A tryptophan sits in a loop of the target, a MerR family transcriptional regulator from Pseudomonadota, and its broad aromatic ring is the landmark of the site examined here. Facing it is a helical minibinder of 94 residues. The structures are modelled rather than measured, so read every effect on binding as a prediction.

Target sequence: MDLVQASDAIRLSGLTAHQLREWCGRRAVVAPDVPAAGRGRHALFSWQTILSLRVLNELHDRFGIEIIVWRPAIGHCQKIFRQSSFPALWGTSIVFPSTNDAVLVRASEKLELGAHVALPLDPHLRALALDKAAPPELQLPLFAAIEVRR

Starting binder sequence: HRLTRAELEAHLDILERAMTIYNEYKDQLSEEDKRKFLSVMEVAFDDLRKGPAGDLERLVRRIEEILETAPDDEEAFERLVDLMREAYREMARR

Folding the sequences together gives this model.
């Protein structure tokens, strides 16, 4: 059970239902992991996608960004998160040197990138880790099965 | 047994501090050792949310002891890597 539906994505991302429909649907700034379909397939969201929505929401709320302009940067951000495990992101920041790129750096690292936006991830990771809105077996899965190769 | 909110936050702080140290020094590790470290920590974060089993709660306490007793972050890192290798071997035996 690695994916959640829109109601959980709204709760976990801090978006309104309207914002989720706009940013994941009409404007397609952050793609759901499984898109909705007209035959009753609901959009499904991973924790990486929800983290991307939290990042986009912080940019929007703190800096009043125009979300369409930032679509390429958030796309890179989402790709980075999809290539990461949940623990690997702790102590890091997502950094936007422009509206067209994103890089992951250690939160303590000083950057010589000129003007940029840097967002620490720990507050967002903490929000996802502390989600107690559902019984433990229904919470957002942050854990992949352990595979041991001998 | 489910952790109280305060207990959950305290355990999360310990795991967060461990991951901050890991990220400072991880370039010293092979890809295999990075995977072992991250695999153990994934289980620890997941167990934390579900209510920790005794073995995983013991892991959190061992992490805390390292963080409190190591003289600096580099020594803490080396001890954490050793701990994660040990924990990974134990998980592989299941």
């Amino acid at each position: 059970m690695d994916l959640v539906q829109a109601s959980d994505a709204i709760r976990l991302s801090g978006l309104t239902a309207h914002q989720l429909r706009e940013w994941c649907g009409r404007r397609a700034v952050v793609a759901p992991d499984v898109p909705a379909a007209g035959r009753g397939r609901h959009a499904l969201f991973s924790w990486q996608t929800i983290l991307s929505l939290r990042v986009l929401n912080e940019l929007h709320d703190r800096f009043g960004i125009e979300i369409i302009v930032w679509r390429p940067a958030i796309g890179h951000c989402q790709k980075i998160f999809r290539q990461s495990s949940f623990p690997a992101l702790w102590g890091t920041s997502i950094v936007f040197p422009s509206t067209n790129d994103a890089v992951l750096v250690r939160a303590s690292e000083k950057l010589e990138l000129g003007a940029h936006v840097a967002l620490p991830l720990d507050p967002h990771l903490r929000a996802l880790a502390l989600d107690k809105a559902a019984p433990p077996e229904l919470q957002l899965p942050l854990f992949a099965a352990i595979e041991v190769r001998r | 047994h489910r952790l109280t909110r305060a207990e959950l936050e305290a355990h999360l702080d310990i795991l967060e501090r461990a991951m901050t140290i890991y990220n400072e020094y991880k370039d010293q590790l092979s890809e295999e050792d990075k995977r072992k470290f991250l695999s153990v920590m994934e289980v620890a974060f997941d167990d934390l949310r579900k209510g920790p089993a005794g073995d995983l709660e013991r892991l959190v306490r061992r992490i805390e002891e390292i963080l409190e007793t190591a003289p600096d972050d580099e020594e803490a890192f080396e001890r954490l890597v050793d701990l994660m290798r040990e924990a990974y071997r134990e998980m592989a035996r299941r």

In the starting model, binder helix 1 runs past target W90, R126 and L130. Helix 2 covers target F86 and P87 and meets the loop containing L142 and F143, while helix 4 reaches target I146 and V148. Every mutation is in the binder. Each mutant is made from, and compared with, the current lead, meaning the best design so far, which at first is the starting binder.

Is complex formation with the target predicted to be favoured or disfavoured by R5Q?

Result: Neither; predicted formation is about the same, and the mutation is not kept. Binder R5, early in helix 1, rests against target L130. The shorter, neutral glutamine only grazes target L130 and K132, which suggests that the arginine's packing contributes little in this design.

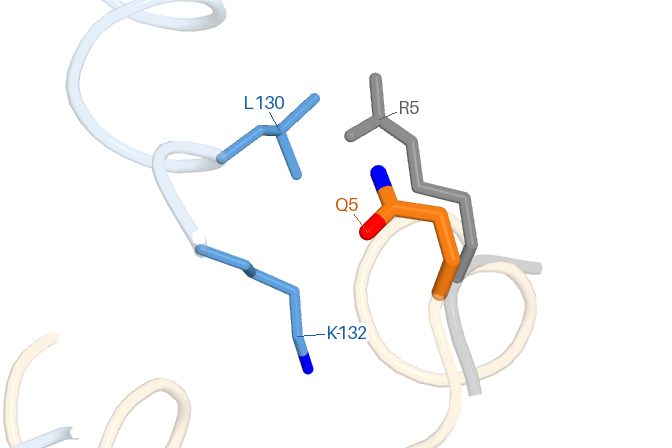
R5Q beside target L130 and K132, with the old side chain in gray, the new one in orange and the target's residues in blue. These views use one predicted model apiece and draw its polar contacts as dashes; the text follows the consensus of the predictions, so the two can differ.

What consequence is E24H expected to have for binding to the target?

Result: None of note; predicted binding is essentially unchanged, and E24 stays. This helix 1 glutamate lies just within reach of target R106 and S108. Histidine forms a hydrogen bond to S108, and elsewhere binder R49 gains one to the backbone of target A129. New hydrogen bonds need not bring a benefit, perhaps because the groups involved give up similar bonds to water.

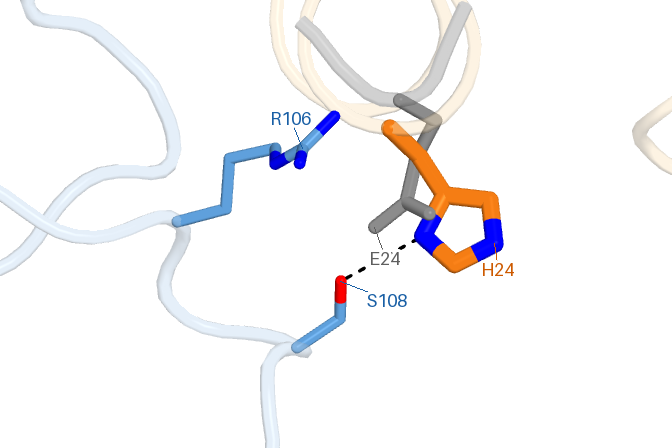
E24H with target R106 and S108.

Would S39K be a gain or a loss for modelled binding?

Result: Neither one, so the current lead stands. Binder S39 in helix 2 brushes target I146, whereas lysine finds no lasting partner and the binder shifts on the target. Such a faint contact is apparently dispensable.

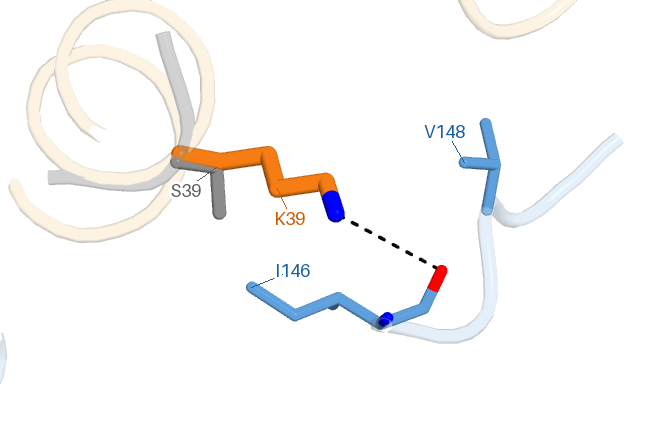
S39K with target I146 and V148.

Does V43H push the binder's predicted affinity up or down?

Result: Neither direction, it seems, and V43 is retained. Valine and histidine both lean on target I146 from this helix 2 position. The contact appears to accept a polar ring about as readily as a small hydrophobic side chain.

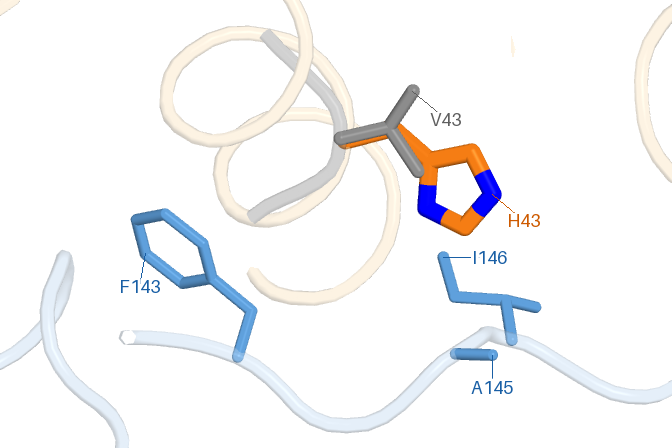
V43H with target F143, A145 and I146.

What does Y88M do to computed affinity for the target?

Result: It reduces it, and the mutant is dropped. Binder Y88 in helix 4 makes only glancing contact with target E147 and V148, yet with methionine the binder cannot be placed reliably on the target. Those light contacts do not explain the loss. One possibility is that the aromatic ring supports the binder's own fold.

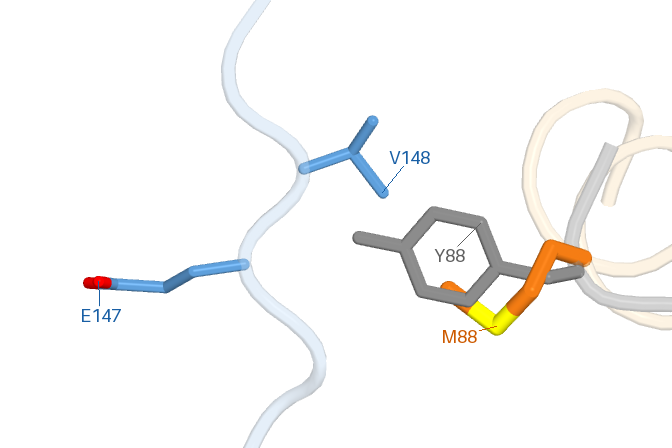
Y88M, overlaid on the earlier design's pose, with target E147 and V148.

What is the call on K50G: keep, cut, or indifferent?

Result: Indifferent; predicted binding is flat, so K50 remains. Neither lysine nor glycine holds a steady contact with the target from this spot in helix 2. The binder's placement shifts, but removing the side chain has no evident cost.

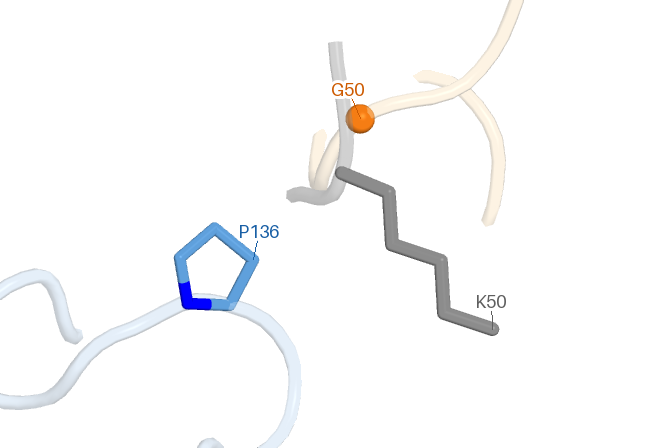
K50G with target P136.

Is modelled complex formation favoured or disfavoured by L8K?

Result: Strongly favoured, and this mutant becomes the current lead. Binder L8 in helix 1 lies against target L130 and K132. Lysine keeps only a light touch on L130, while binder R5 gains a hydrogen bond to that residue's backbone. A flexible, charged side chain can turn toward water, which may let the start of the helix settle where R5 can make this bond. Here less direct packing accompanies a much better prediction.

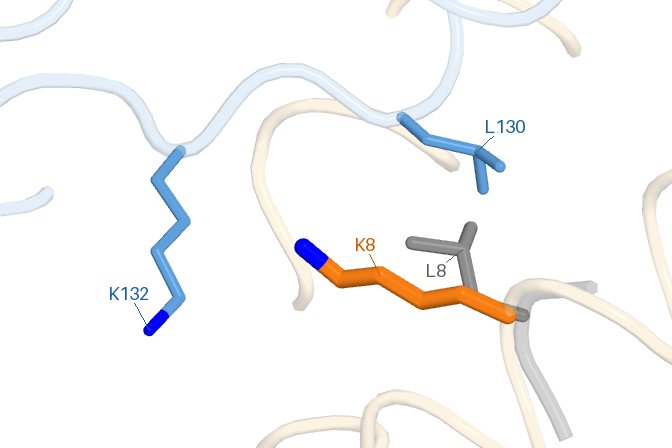
L8K with target L130 and K132.

What consequence does E42L have for predicted binding?

Result: Binding is predicted to become much weaker, so E42 stays. From helix 2, the glutamate lies alongside target S85 and P87. Leucine keeps P87 but exchanges S85 for target E137 and L138. The binder moves, and its R5 loses the hydrogen bond to the backbone of target L130. A hydrophobic side chain here may draw the binder into a different arrangement, at the expense of contacts on another helix.

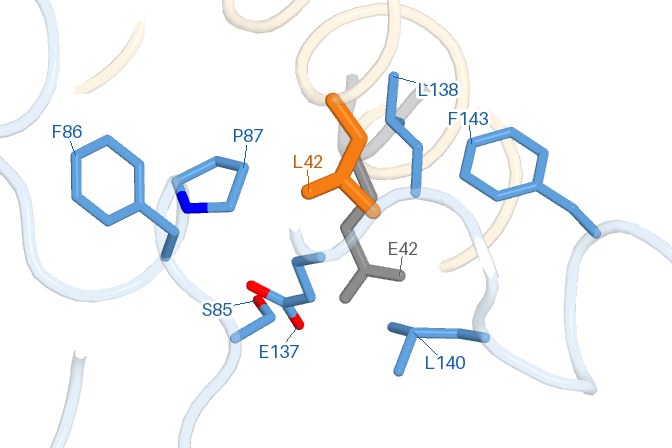
E42L with target S85, F86, P87, E137, L138, L140 and F143.

Would M41I be a gain or a loss for computed binding?

Result: A large loss, and the mutation is discarded. Binder M41 in helix 2 presses against target P87, while the isoleucine mutant has no dependable bound arrangement. Both side chains are hydrophobic and similar in size, so shape is the likelier cause. Methionine is slender and flexible, whereas isoleucine branches next to the backbone and may fit poorly against the proline or within the binder.

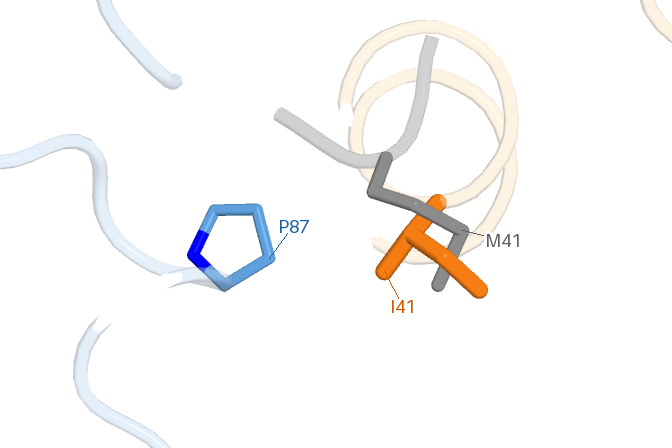
M41I with target P87.

In which direction does M19V push expected affinity, up or down?

Result: Down, and the current lead is unchanged. Binder M19 in helix 1 contacts target P87 and W90, and valine contacts the same pair, so the partners alone do not explain the decline. Valine's branch next to the backbone is generally unfavourable in a helix and may sit awkwardly against these rings.

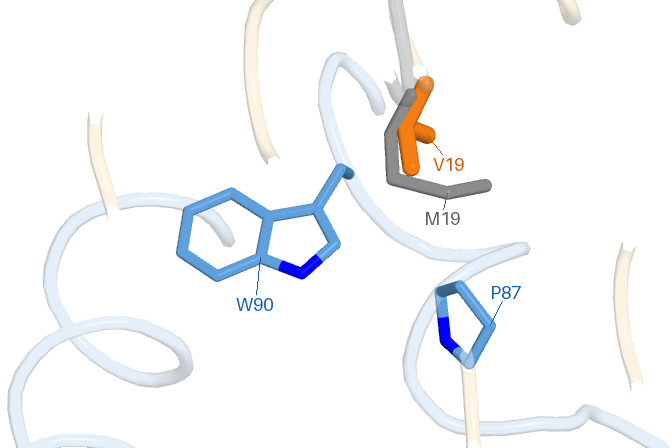
M19V with target P87 and W90.

What does F45Y do to predicted affinity?

Result: It reduces it sharply, so F45 is retained. In the current lead, this helix 2 phenylalanine nestles among target F86, P87, W90 and F143. Tyrosine keeps F86 and P87 but loses W90 and F143 as the binder shifts. Its added hydroxyl needs both room and a hydrogen-bonding partner, and this nonpolar cluster probably accommodates it poorly.

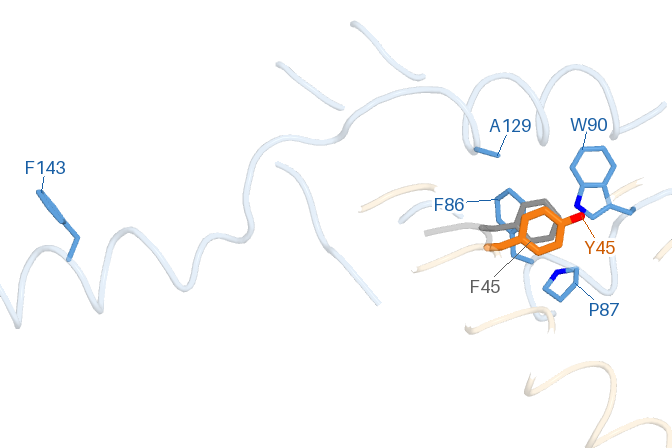
F45Y with target F86, P87, W90, A129 and F143.

Keep, cut, or indifferent: which applies to K8V?

Result: Cut; predicted binding worsens greatly. Where binder K8 only skims target L130, valine sits against it. Binder R5 loses both its packing with L130 and its hydrogen bond to that backbone, and a new contact between binder R49 and target Q139 does not compensate. Leucine and valine at position 8 thus both engage L130, both lack the R5 bond, and both fare far worse than lysine. A hydrophobic residue here seems to compete with the better arrangement of R5.

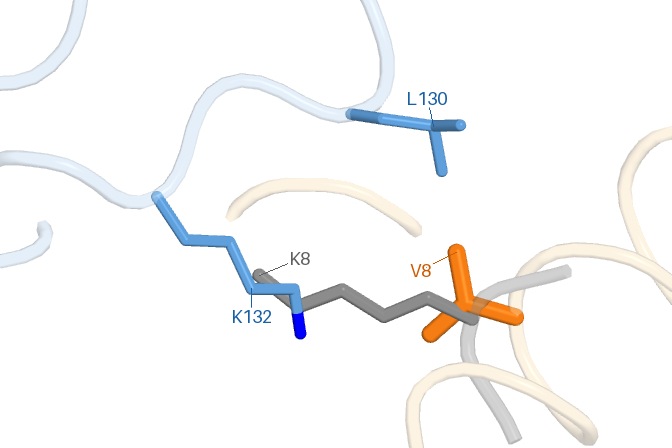
K8V with target L130 and K132.

Is M19A expected to favour or disfavour complex formation?

Result: Formation is predicted to be strongly favoured, and L8K+M19A becomes the current lead. Methionine touches target P87 and W90, while alanine keeps only W90. One helical turn along, however, binder N23 gains a hydrogen bond to the backbone of target P87 and a contact with target A88. The small side chain plausibly lets helix 1 approach more closely. Valine is also smaller than methionine yet fares worse, so the useful feature seems to be a very small, unbranched residue that suits a helix.

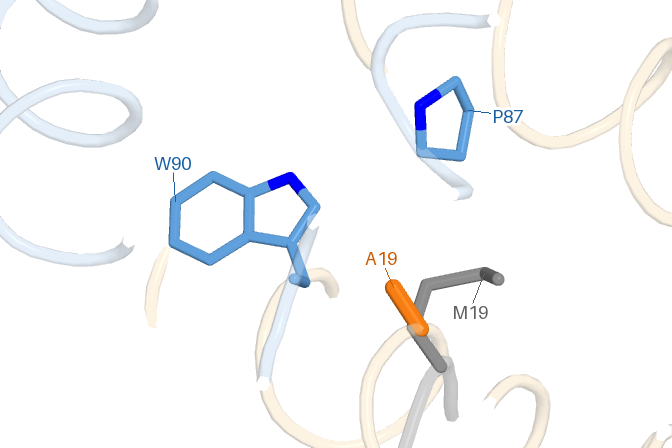
M19A with target P87 and W90.

What is the consequence of N23Y for modelled binding?

Result: Modelled binding becomes far weaker, and N23 stays. In the current lead, this helix 1 asparagine hydrogen-bonds to the backbone of target P87, A88 and W90 and rests on A88, while its own backbone bonds to target R106. With tyrosine, the binder's position is too uncertain for contacts to be read. A compact amide can both donate and accept hydrogen bonds at close range, a role that a bulky ring probably cannot fill.

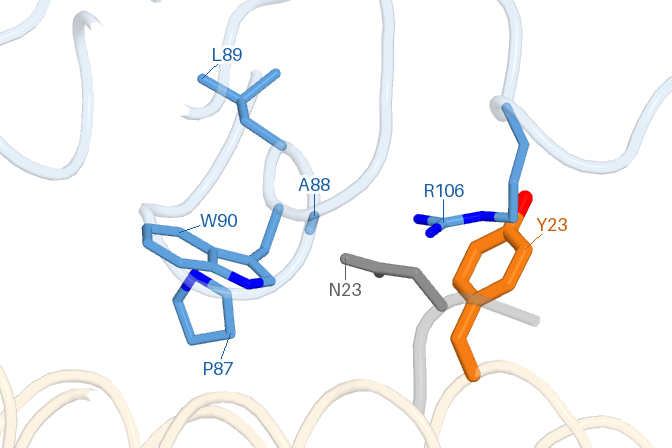
N23Y with target P87, A88, L89, W90 and R106.

Would E16A count as a gain or a loss for predicted binding?

Result: A gain, making L8K+E16A+M19A the current lead. Binder E16 in helix 1 touches target W90 and forms a salt bridge with target R126, but it also lies near the negatively charged target D122. Alanine keeps the W90 contact and gives up both charge interactions. Binder A19 now reaches target P87, and binder T20 meets target G91. Relief of repulsion and a closer fit may together outweigh the lost salt bridge.

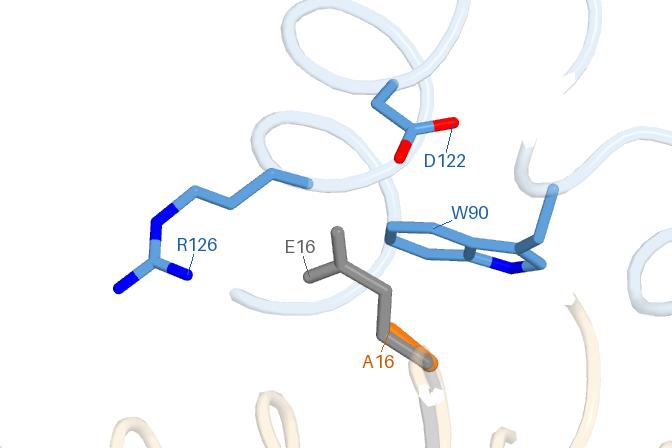
E16A with target W90, D122 and R126.

Does T20L move computed affinity up or down?

Result: Down, by a large margin, so T20 is kept. This helix 1 threonine fits against target G91. Leucine contacts target W90 instead, and binder E24 loses the hydrogen bond it makes to target S108 in the current lead. Glycine has no side chain and permits a close approach, so the larger leucine may prop the helix away from the loop.

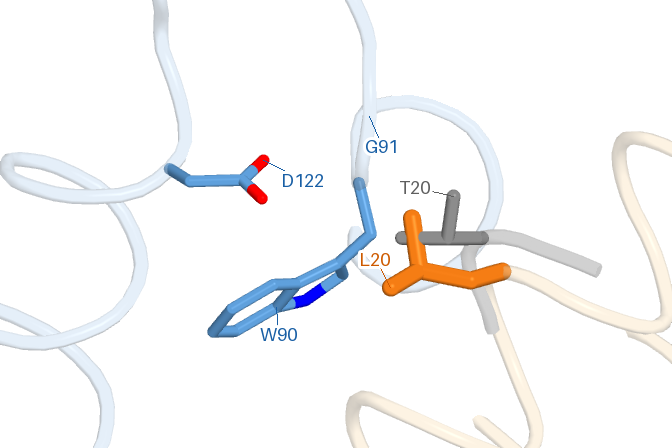
T20L with target W90, G91 and D122.

What does D46E do to expected affinity for the target?

Result: It leaves it about the same, and the current lead stands. Binder D46 in helix 2 lies against target P141 and F143 and hydrogen-bonds to the backbone of L142 and F143. Glutamate, longer by a methylene group, keeps no persistent target contact. The contacts do not explain why this costs so little, though the target loop may be mobile enough that these bonds add little.

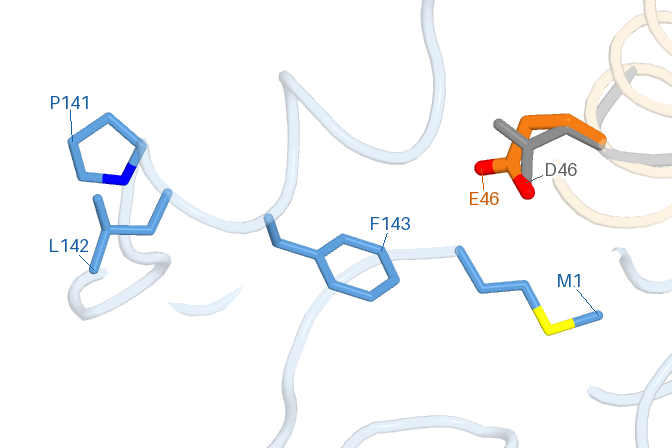
D46E with target M1, P141, L142 and F143.

The best design overall is L8K+E16A+M19A. It is predicted to bind far better than the starting binder, and its interface is modelled with confidence.

Final binder sequence: HRLTRAEKEAHLDILARAATIYNEYKDQLSEEDKRKFLSVMEVAFDDLRKGPAGDLERLVRRIEEILETAPDDEEAFERLVDLMREAYREMARR

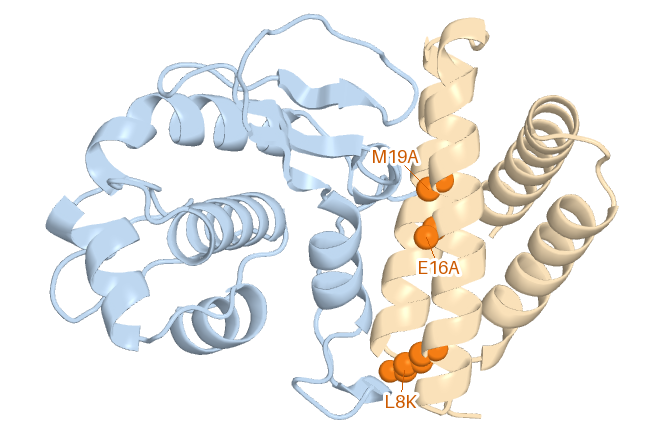
The whole final complex, with the target in pale blue, the binder in pale orange and the side chains changed by L8K+E16A+M19A as orange spheres.

The predictions favour a binder that fits closely around target P87 and W90. On binder helix 1, that means alanine at 16 and 19, a modest side chain such as threonine at 20 opposite target G91, and asparagine at 23 to bond with the target's backbone. On helix 2, they favour flexible methionine at 41, glutamate over leucine at 42, and phenylalanine at 45 within the target's aromatic cluster. Near target L130, lysine is preferred at binder position 8, apparently because it leaves binder R5 free to reach the target.

Around this centre, the final model has binder L12 against target W90, R126, A129 and L130. Salt bridges join binder E9 and D13 to target R126, binder D27 to target R106, and binder R49 to target D131, although no mutant tests these binder residues. Binder positions 5, 24, 39, 43, 46 and 50 each tolerate the substitution tried, in the design where it is made.

In the binder, the predictions argue against leucine or valine at 8, branching next to the backbone at 19 or 41, bulk at 19, 20 or 23, a hydroxyl on the ring at 45, and methionine in place of Y88. They also lean against glutamate at 16, beside target D122. Where helix 1 crosses the target's tryptophan loop, compact side chains give the best predicted binding.